# Antibody mutations at a mixed polar and hydrophobic site on a phage protein

The target, a phage protein, poses a problem of mixed chemistry. Its binding site lies largely on β-strands, where arginines and acidic residues sit close to aromatic rings and methionines. An antibody Fv must accommodate the charges while covering the nonpolar surface between them.

Target sequence, possibly a single domain: MIFEQELKDKGFEIKDNQLYYEFSDFELLRARVSEWDCADGTKALKVSDLRLMNPMEEGMAHMMISYSLYFRDINKFYELLTLLGYKIR

Starting Fv: VH: QVQLQQSGPELVRPGVSVKISCKGSGYNFTFYDHHWVKQSHAKSLEWIGVFVTNKDLTNYNQKFKGRATMTVDKSSSTAYMELARLTSEDSAIYYCARFYADRLRGLYEFYWGQGTSVTVSS VL: DIVLTQSPASLAVSLGQRATISCRASESLSDEDYSYLNWFQQKPGQPPKLLISAASTRESGVPARFIGSGSGTDFSLNIHPVEEDDTAMYFCQQDNEYPLTFGGGTKLEIK

Predicted complex (target, then binder):
Amino acid sequence: MIFEQELKDKGFEIKDNQLYYEFSDFELLRARVSEWDCADGTKALKVSDLRLMNPMEEGMAHMMISYSLYFRDINKFYELLTLLGYKIR
Amino acid sequence: QVQLQQSGPELVRPGVSVKISCKGSGYNFTFYDHHWVKQSHAKSLEWIGVFVTNKDLTNYNQKFKGRATMTVDKSSSTAYMELARLTSEDSAIYYCARFYADRLRGLYEFYWGQGTSVTVSS
Amino acid sequence: DIVLTQSPASLAVSLGQRATISCRASESLSDEDYSYLNWFQQKPGQPPKLLISAASTRESGVPARFIGSGSGTDFSLNIHPVEEDDTAMYFCQQDNEYPLTFGGGTKLEIK
């Protein structure tokens, strides 16, 4: 998976095409991720179904972004999260 | 209304290439991804890949990678799929499609072209 | 790749009876919010048509007699009562991961 180590270094977890980030015991960021080919032969990370959920409550996920987003530069993903009001270490 | 109009039937010899067109109308072509699907004589369906039109990104089924080439012409709102080194196993109906899912709103859109029959004969 | 196994490959059902089509996935297609499985109907000479999304959500214009159910790896499409217009091929399809994959199809015939 493209950017896997960079994401892990930032405190993300990747399992089964899912991306997780724990802000607290009650606030978990989750998204679907996959690797995509660019026309120029480089790779991009697809991020979709970006959700905020409370892991202590079943079925309480809040879909923040339902569209697919594509990142050739992982720092743009961190910038998006900052714009949404979240602090990534 | 959304329409995907595909090019006509192809009868070709083994070893050559075929290029199928898919003209989209009734929507903003560049806002939607375009998929290609093969349906063989046994009615089985195989996903070939998707072209993300506004980003020029692709994802190919590994089975077709290296033989299938998806392109778009944004100015004519037309998607293309070229399949190289054809064999008799490539005889099938080929569909273009506009697949879209918005799980937050529960909106699923699956629009298909009419299909293009490709026959590979020796 | 996620393999979808449909059964039966074909069935013949009397008018007004129940048709049951099974789709089993090689991996779970469900998370805590969604099931990533769709059902398509295909009549001769036509492209596939979406009937059911997210395992159980009927598309607009699809009669209530079409009922999708299941989660995880086991899914079914029930048609009751079966009508003459239901003669078609039926496919399950997953959008949980790439490549997108389809079941082998089930031919439904009305006796």

All structures and binding changes here come from a computational model that assesses predicted interfaces, and none is measured. Residues are numbered sequentially along each chain. Each mutant is compared with the parent, the best design at that point.

## The light-chain loops and CDR-H3

Per the model, light E97D probably leaves recognition of the target intact. In CDR-L3, E97 hydrogen bonds to target N17, whereas the shorter aspartate only grazes N17 and R32. Heavy L104 also gains contact with target M64. The hydrogen bond appears dispensable, and the parent is unchanged.

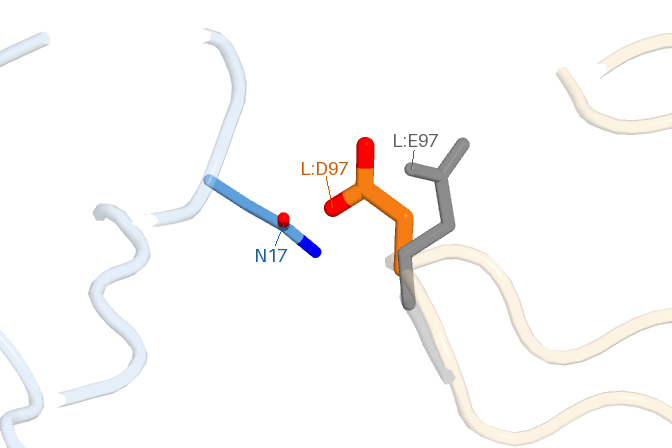
Light E97D near target N17, with the old side chain in gray, the new one in orange and target residues in blue. Here and below, any dashes link polar atoms that lie close in one sampled model; the discussion ignores those that don't recur across predictions.

The light N96L mutant is predicted to bind more weakly than the parent. This CDR-L3 asparagine hydrogen bonds to target R32 through both backbone and side chain. Leucine has no polar side-chain group to offer, a plausible cause, although the mutant cannot be placed reliably on the target.

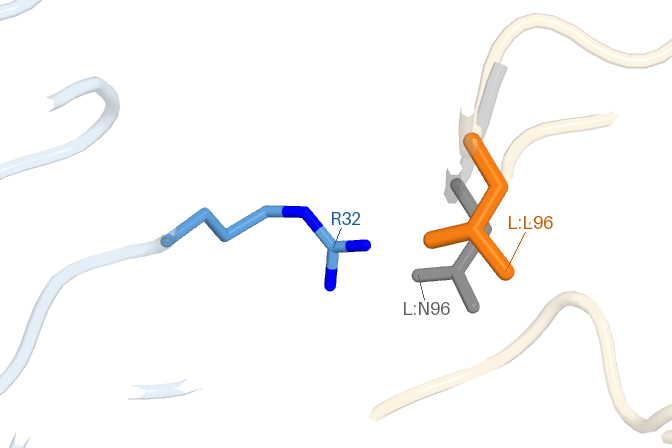
Light N96L and target R32.

With light Y36F, predicted affinity diminishes. Y36, in CDR-L1, rests against target R32 and hydrogen bonds to R51. Phenylalanine keeps the ring but lacks the hydroxyl, which may matter in this parent. The mutant's binding geometry is uncertain, and tyrosine stays.

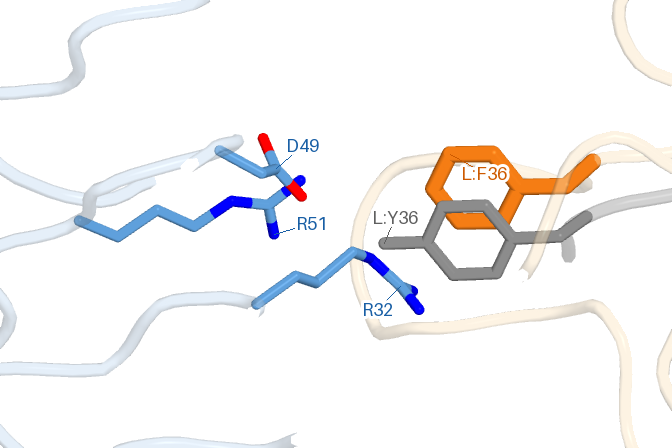
Light Y36F with target R32, D49 and R51.

If heavy R105V is introduced, binding is expected to fall. The CDR-H3 arginine hydrogen bonds to target Y67, which a short, nonpolar valine side chain cannot do. No dependable complex emerges to confirm this explanation, and the mutation is dropped.

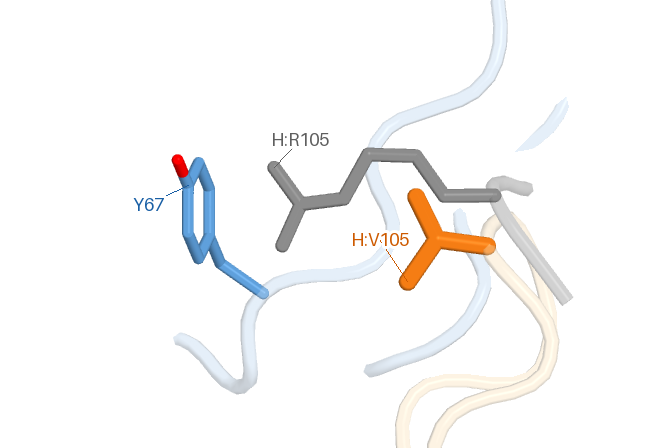
Heavy R105V and target Y67.

According to the model, light D95G probably impairs recognition. D95, in CDR-L3, makes only marginal contact with target R32, and the mutant's placement is unresolved, so contacts do not explain the loss. Glycine may loosen the loop that presents light N96.

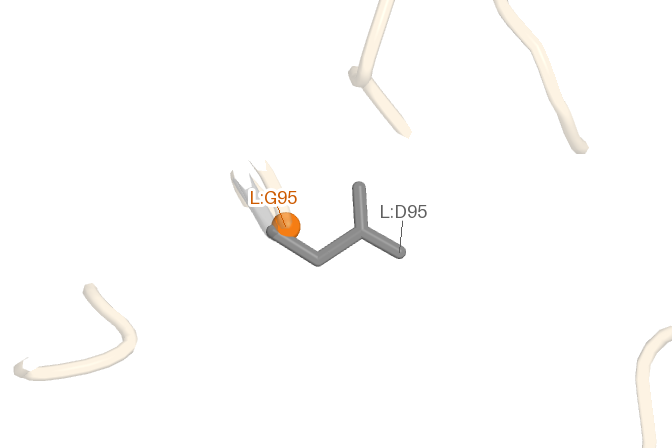
Light D95G laid onto the parent's pose, with no target residue close enough to draw.

The light D33L mutant is predicted to bind more tightly than the parent. D33, in CDR-L1, forms salt bridges with target R30 and R51, while leucine instead lies against R51 and A61. Neighboring acids gain salt bridges, light D31 with target R32 and light E32 with R51, and E32 also reaches target A61. The loop apparently has charge to spare and benefits from a nonpolar contact. This mutant becomes the parent.

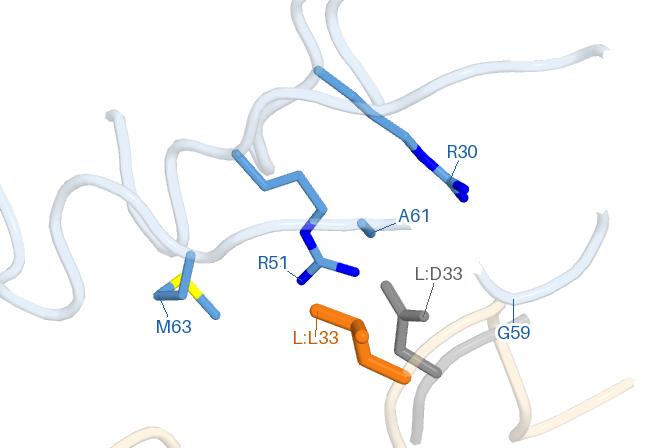
Light D33L among target R30, R51, A61 and M63.

## Contacts with the target's arginines and M63

Heavy K55E improves predicted affinity. In CDR-H2, K55 lies against target Y70. Glutamate preserves that contact and adds a salt bridge and a backbone hydrogen bond with target R72. Heavy L57 also reaches target A44, while heavy L104 loses touch with S66. Placing an acid instead of a base beside R72 is the likely benefit, and the mutation is carried forward.

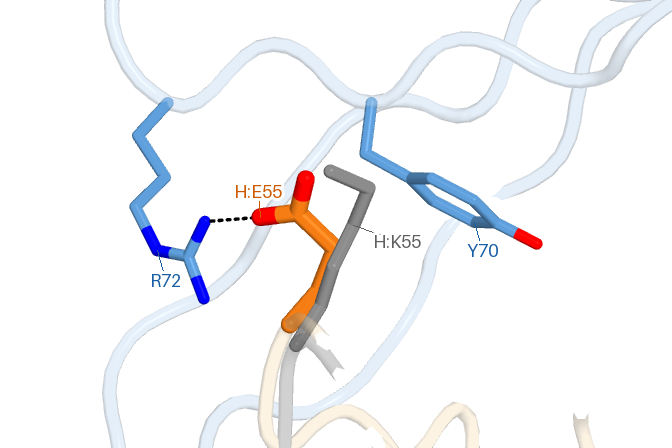
Heavy K55E with target Y70 and R72.

With heavy L104A, binding is expected to stay level. Both leucine and alanine at this CDR-H3 position touch target M63, suggesting that the larger side chain adds little. The parent keeps leucine.

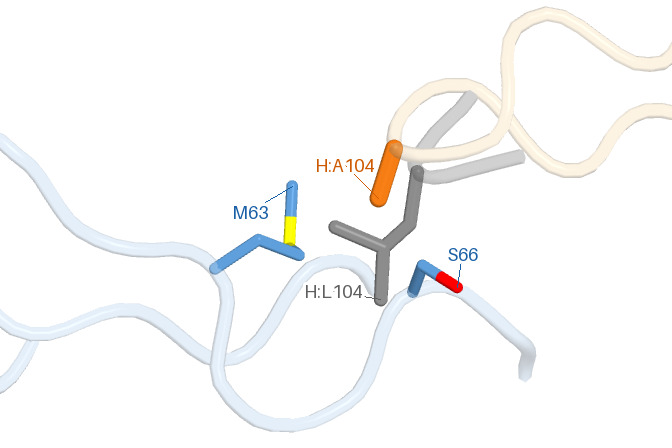
Heavy L104A near target M63 and S66.

Light Y36F, now made in the parent carrying light D33L + heavy K55E, probably preserves recognition in the model. The ring still rests on target R32, but the hydrogen bond to R51 disappears, as does that between light Y98 and target K46. Since the same mutation was unfavorable earlier, the hydroxyl's value seems to depend on context, perhaps because light E32 now also engages R51. Tyrosine is retained.

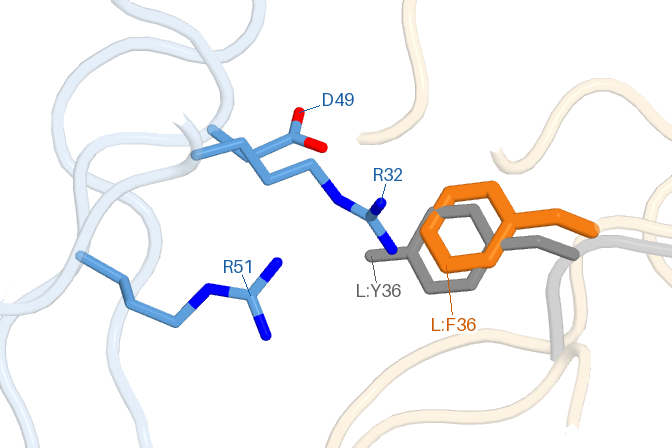
Light Y36F in the updated parent, with target R32, D49 and R51.

## The surface around target W36 and Y70

The heavy L57D mutant is predicted to bind far more weakly than the parent. This CDR-H2 leucine covers target C38, A44 and Y70. Aspartate would put a charge on that largely nonpolar patch, where shedding its water is probably costly. The model finds no convincing arrangement for the complex, and leucine stays.

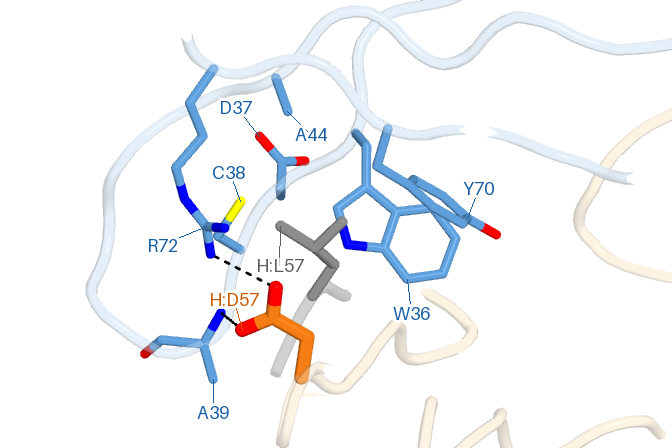
Heavy L57D amid target W36, C38, A44, Y70 and R72.

Heavy V50L lowers predicted affinity and is not kept. Valine and leucine at this CDR-H2 position both contact target W36, so the contacts alone give no explanation. The larger side chain may crowd the tryptophan.

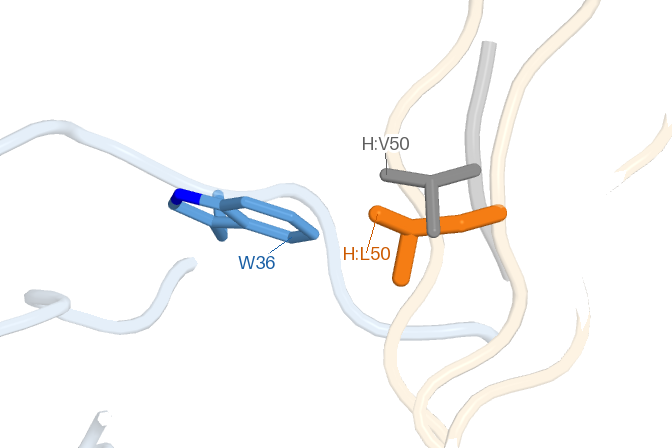
Heavy V50L against target W36.

## CDR-L1 and CDR-H3 near the target's methionines

If light E32K is applied, binding is expected to decrease. E32 forms salt bridges with target R30 and R51 and touches M53 and A61, whereas lysine holds no stable contact. Light D31 also loses its salt bridges with target R32 and R51. Light Y34 and E97 gain hydrogen bonds to target R51 and N17, respectively, and heavy L104 shifts from target M63 to M64, but these changes do not compensate. Repulsion from the arginines probably unsettles the loop, so glutamate remains.

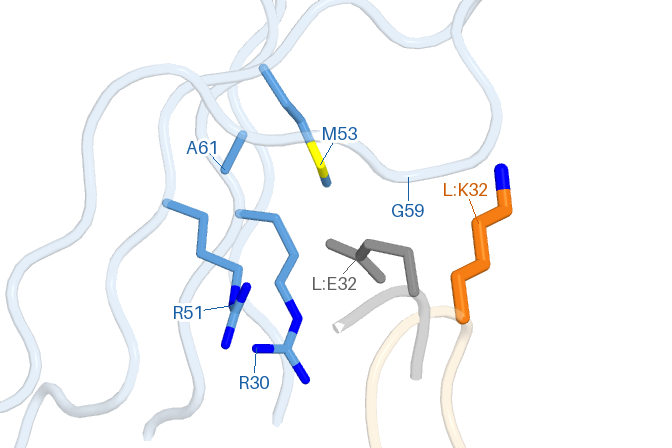
Light E32K with target R30, R51, M53 and A61.

Per the model, heavy L104P probably leaves recognition unchanged. Proline keeps leucine's contact with target M63 and adds S66, while heavy D102 loses its hydrogen bond to S66. As with alanine, the position seems tolerant of a smaller nonpolar residue. The parent stands.

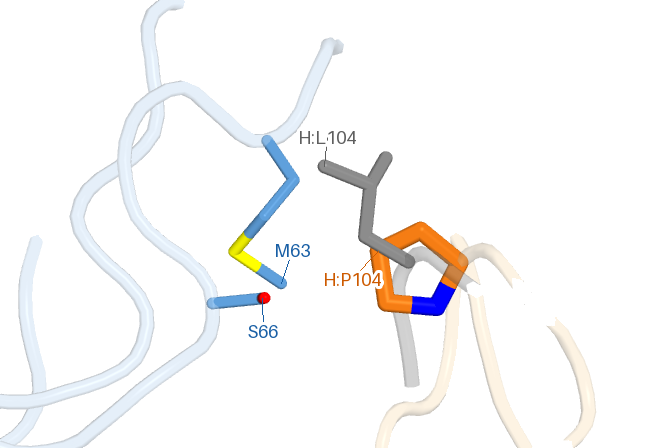
Heavy L104P beside target M63 and S66.

## CDR-H2 along the target's W36 strand

The heavy T58F mutant is predicted to bind far more tightly than the parent. T58 pairs with target D37 through a backbone-to-backbone hydrogen bond. Phenylalanine keeps this pairing and lays its side chain over D37, C38 and A39, while heavy L57 gains contact with target R72. The added packing apparently outweighs the loss of the salt bridge between heavy framework residue K65 and D37. This mutant becomes the parent.

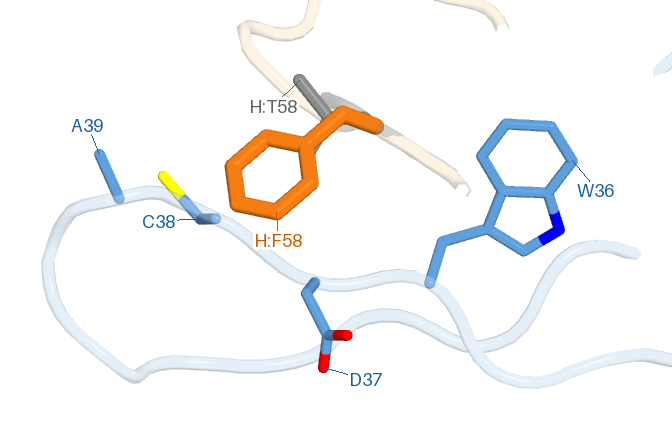
Heavy T58F along target W36, D37, C38 and A39.

Heavy V50A raises predicted affinity and is adopted. Like valine, alanine touches target W36. Heavy N59 now hydrogen bonds to the backbone of target E35, light N96 makes a backbone hydrogen bond with N17, and light Y98 meets S34, although light L33 loses contact with M63. Together with the leucine result, this suggests that less bulk here lets the surrounding loops settle closer to the strand.

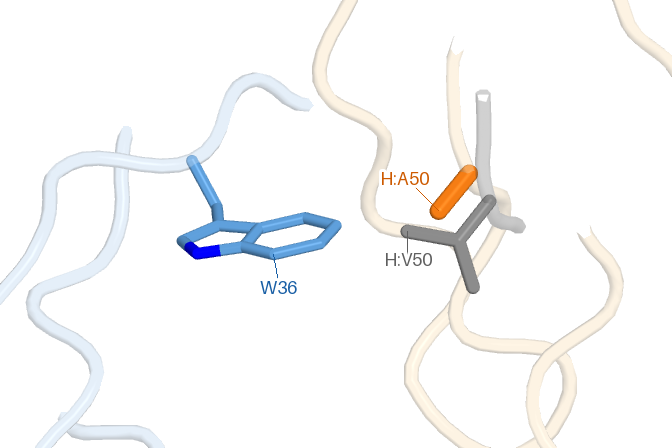
Heavy V50A against target W36.

## The interface as a whole

The best design combines light D33L + heavy K55E + heavy T58F + heavy V50A. Its interface is modelled with confidence, and it is predicted to bind far better than the starting Fv.

Final Fv: VH: QVQLQQSGPELVRPGVSVKISCKGSGYNFTFYDHHWVKQSHAKSLEWIGAFVTNEDLFNYNQKFKGRATMTVDKSSSTAYMELARLTSEDSAIYYCARFYADRLRGLYEFYWGQGTSVTVSS VL: DIVLTQSPASLAVSLGQRATISCRASESLSDELYSYLNWFQQKPGQPPKLLISAASTRESGVPARFIGSGSGTDFSLNIHPVEEDDTAMYFCQQDNEYPLTFGGGTKLEIK

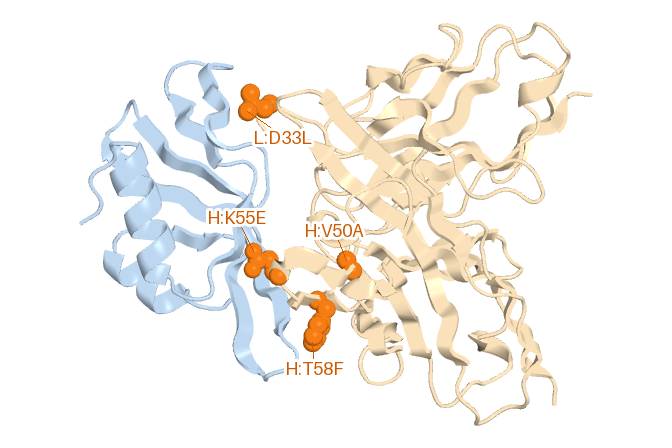
The final complex, with the target in pale blue, the binder in pale orange and side chains that differ from the start as orange spheres.

The predictions favor close nonpolar coverage of target W36, C38, A39 and Y70 by CDR-H2. That means a small residue at heavy 50, a hydrophobic one at heavy 57, and an aromatic one at heavy 58 with its backbone paired to target D37. They also favor selective placement of acids: glutamate at heavy 55 for target R72 and at light 32 for R30 and R51, but leucine at light 33.

Light N96, light D95 and heavy R105 are best retained, though each rests on a single substitution with an uncertain structure. Tyrosine is the safer choice at light 36, while heavy 104 accepts alanine or proline and light 97 accepts either acid. The modelled results argue against aspartate at heavy 57, extra bulk at heavy 50 and a positive charge at light 32.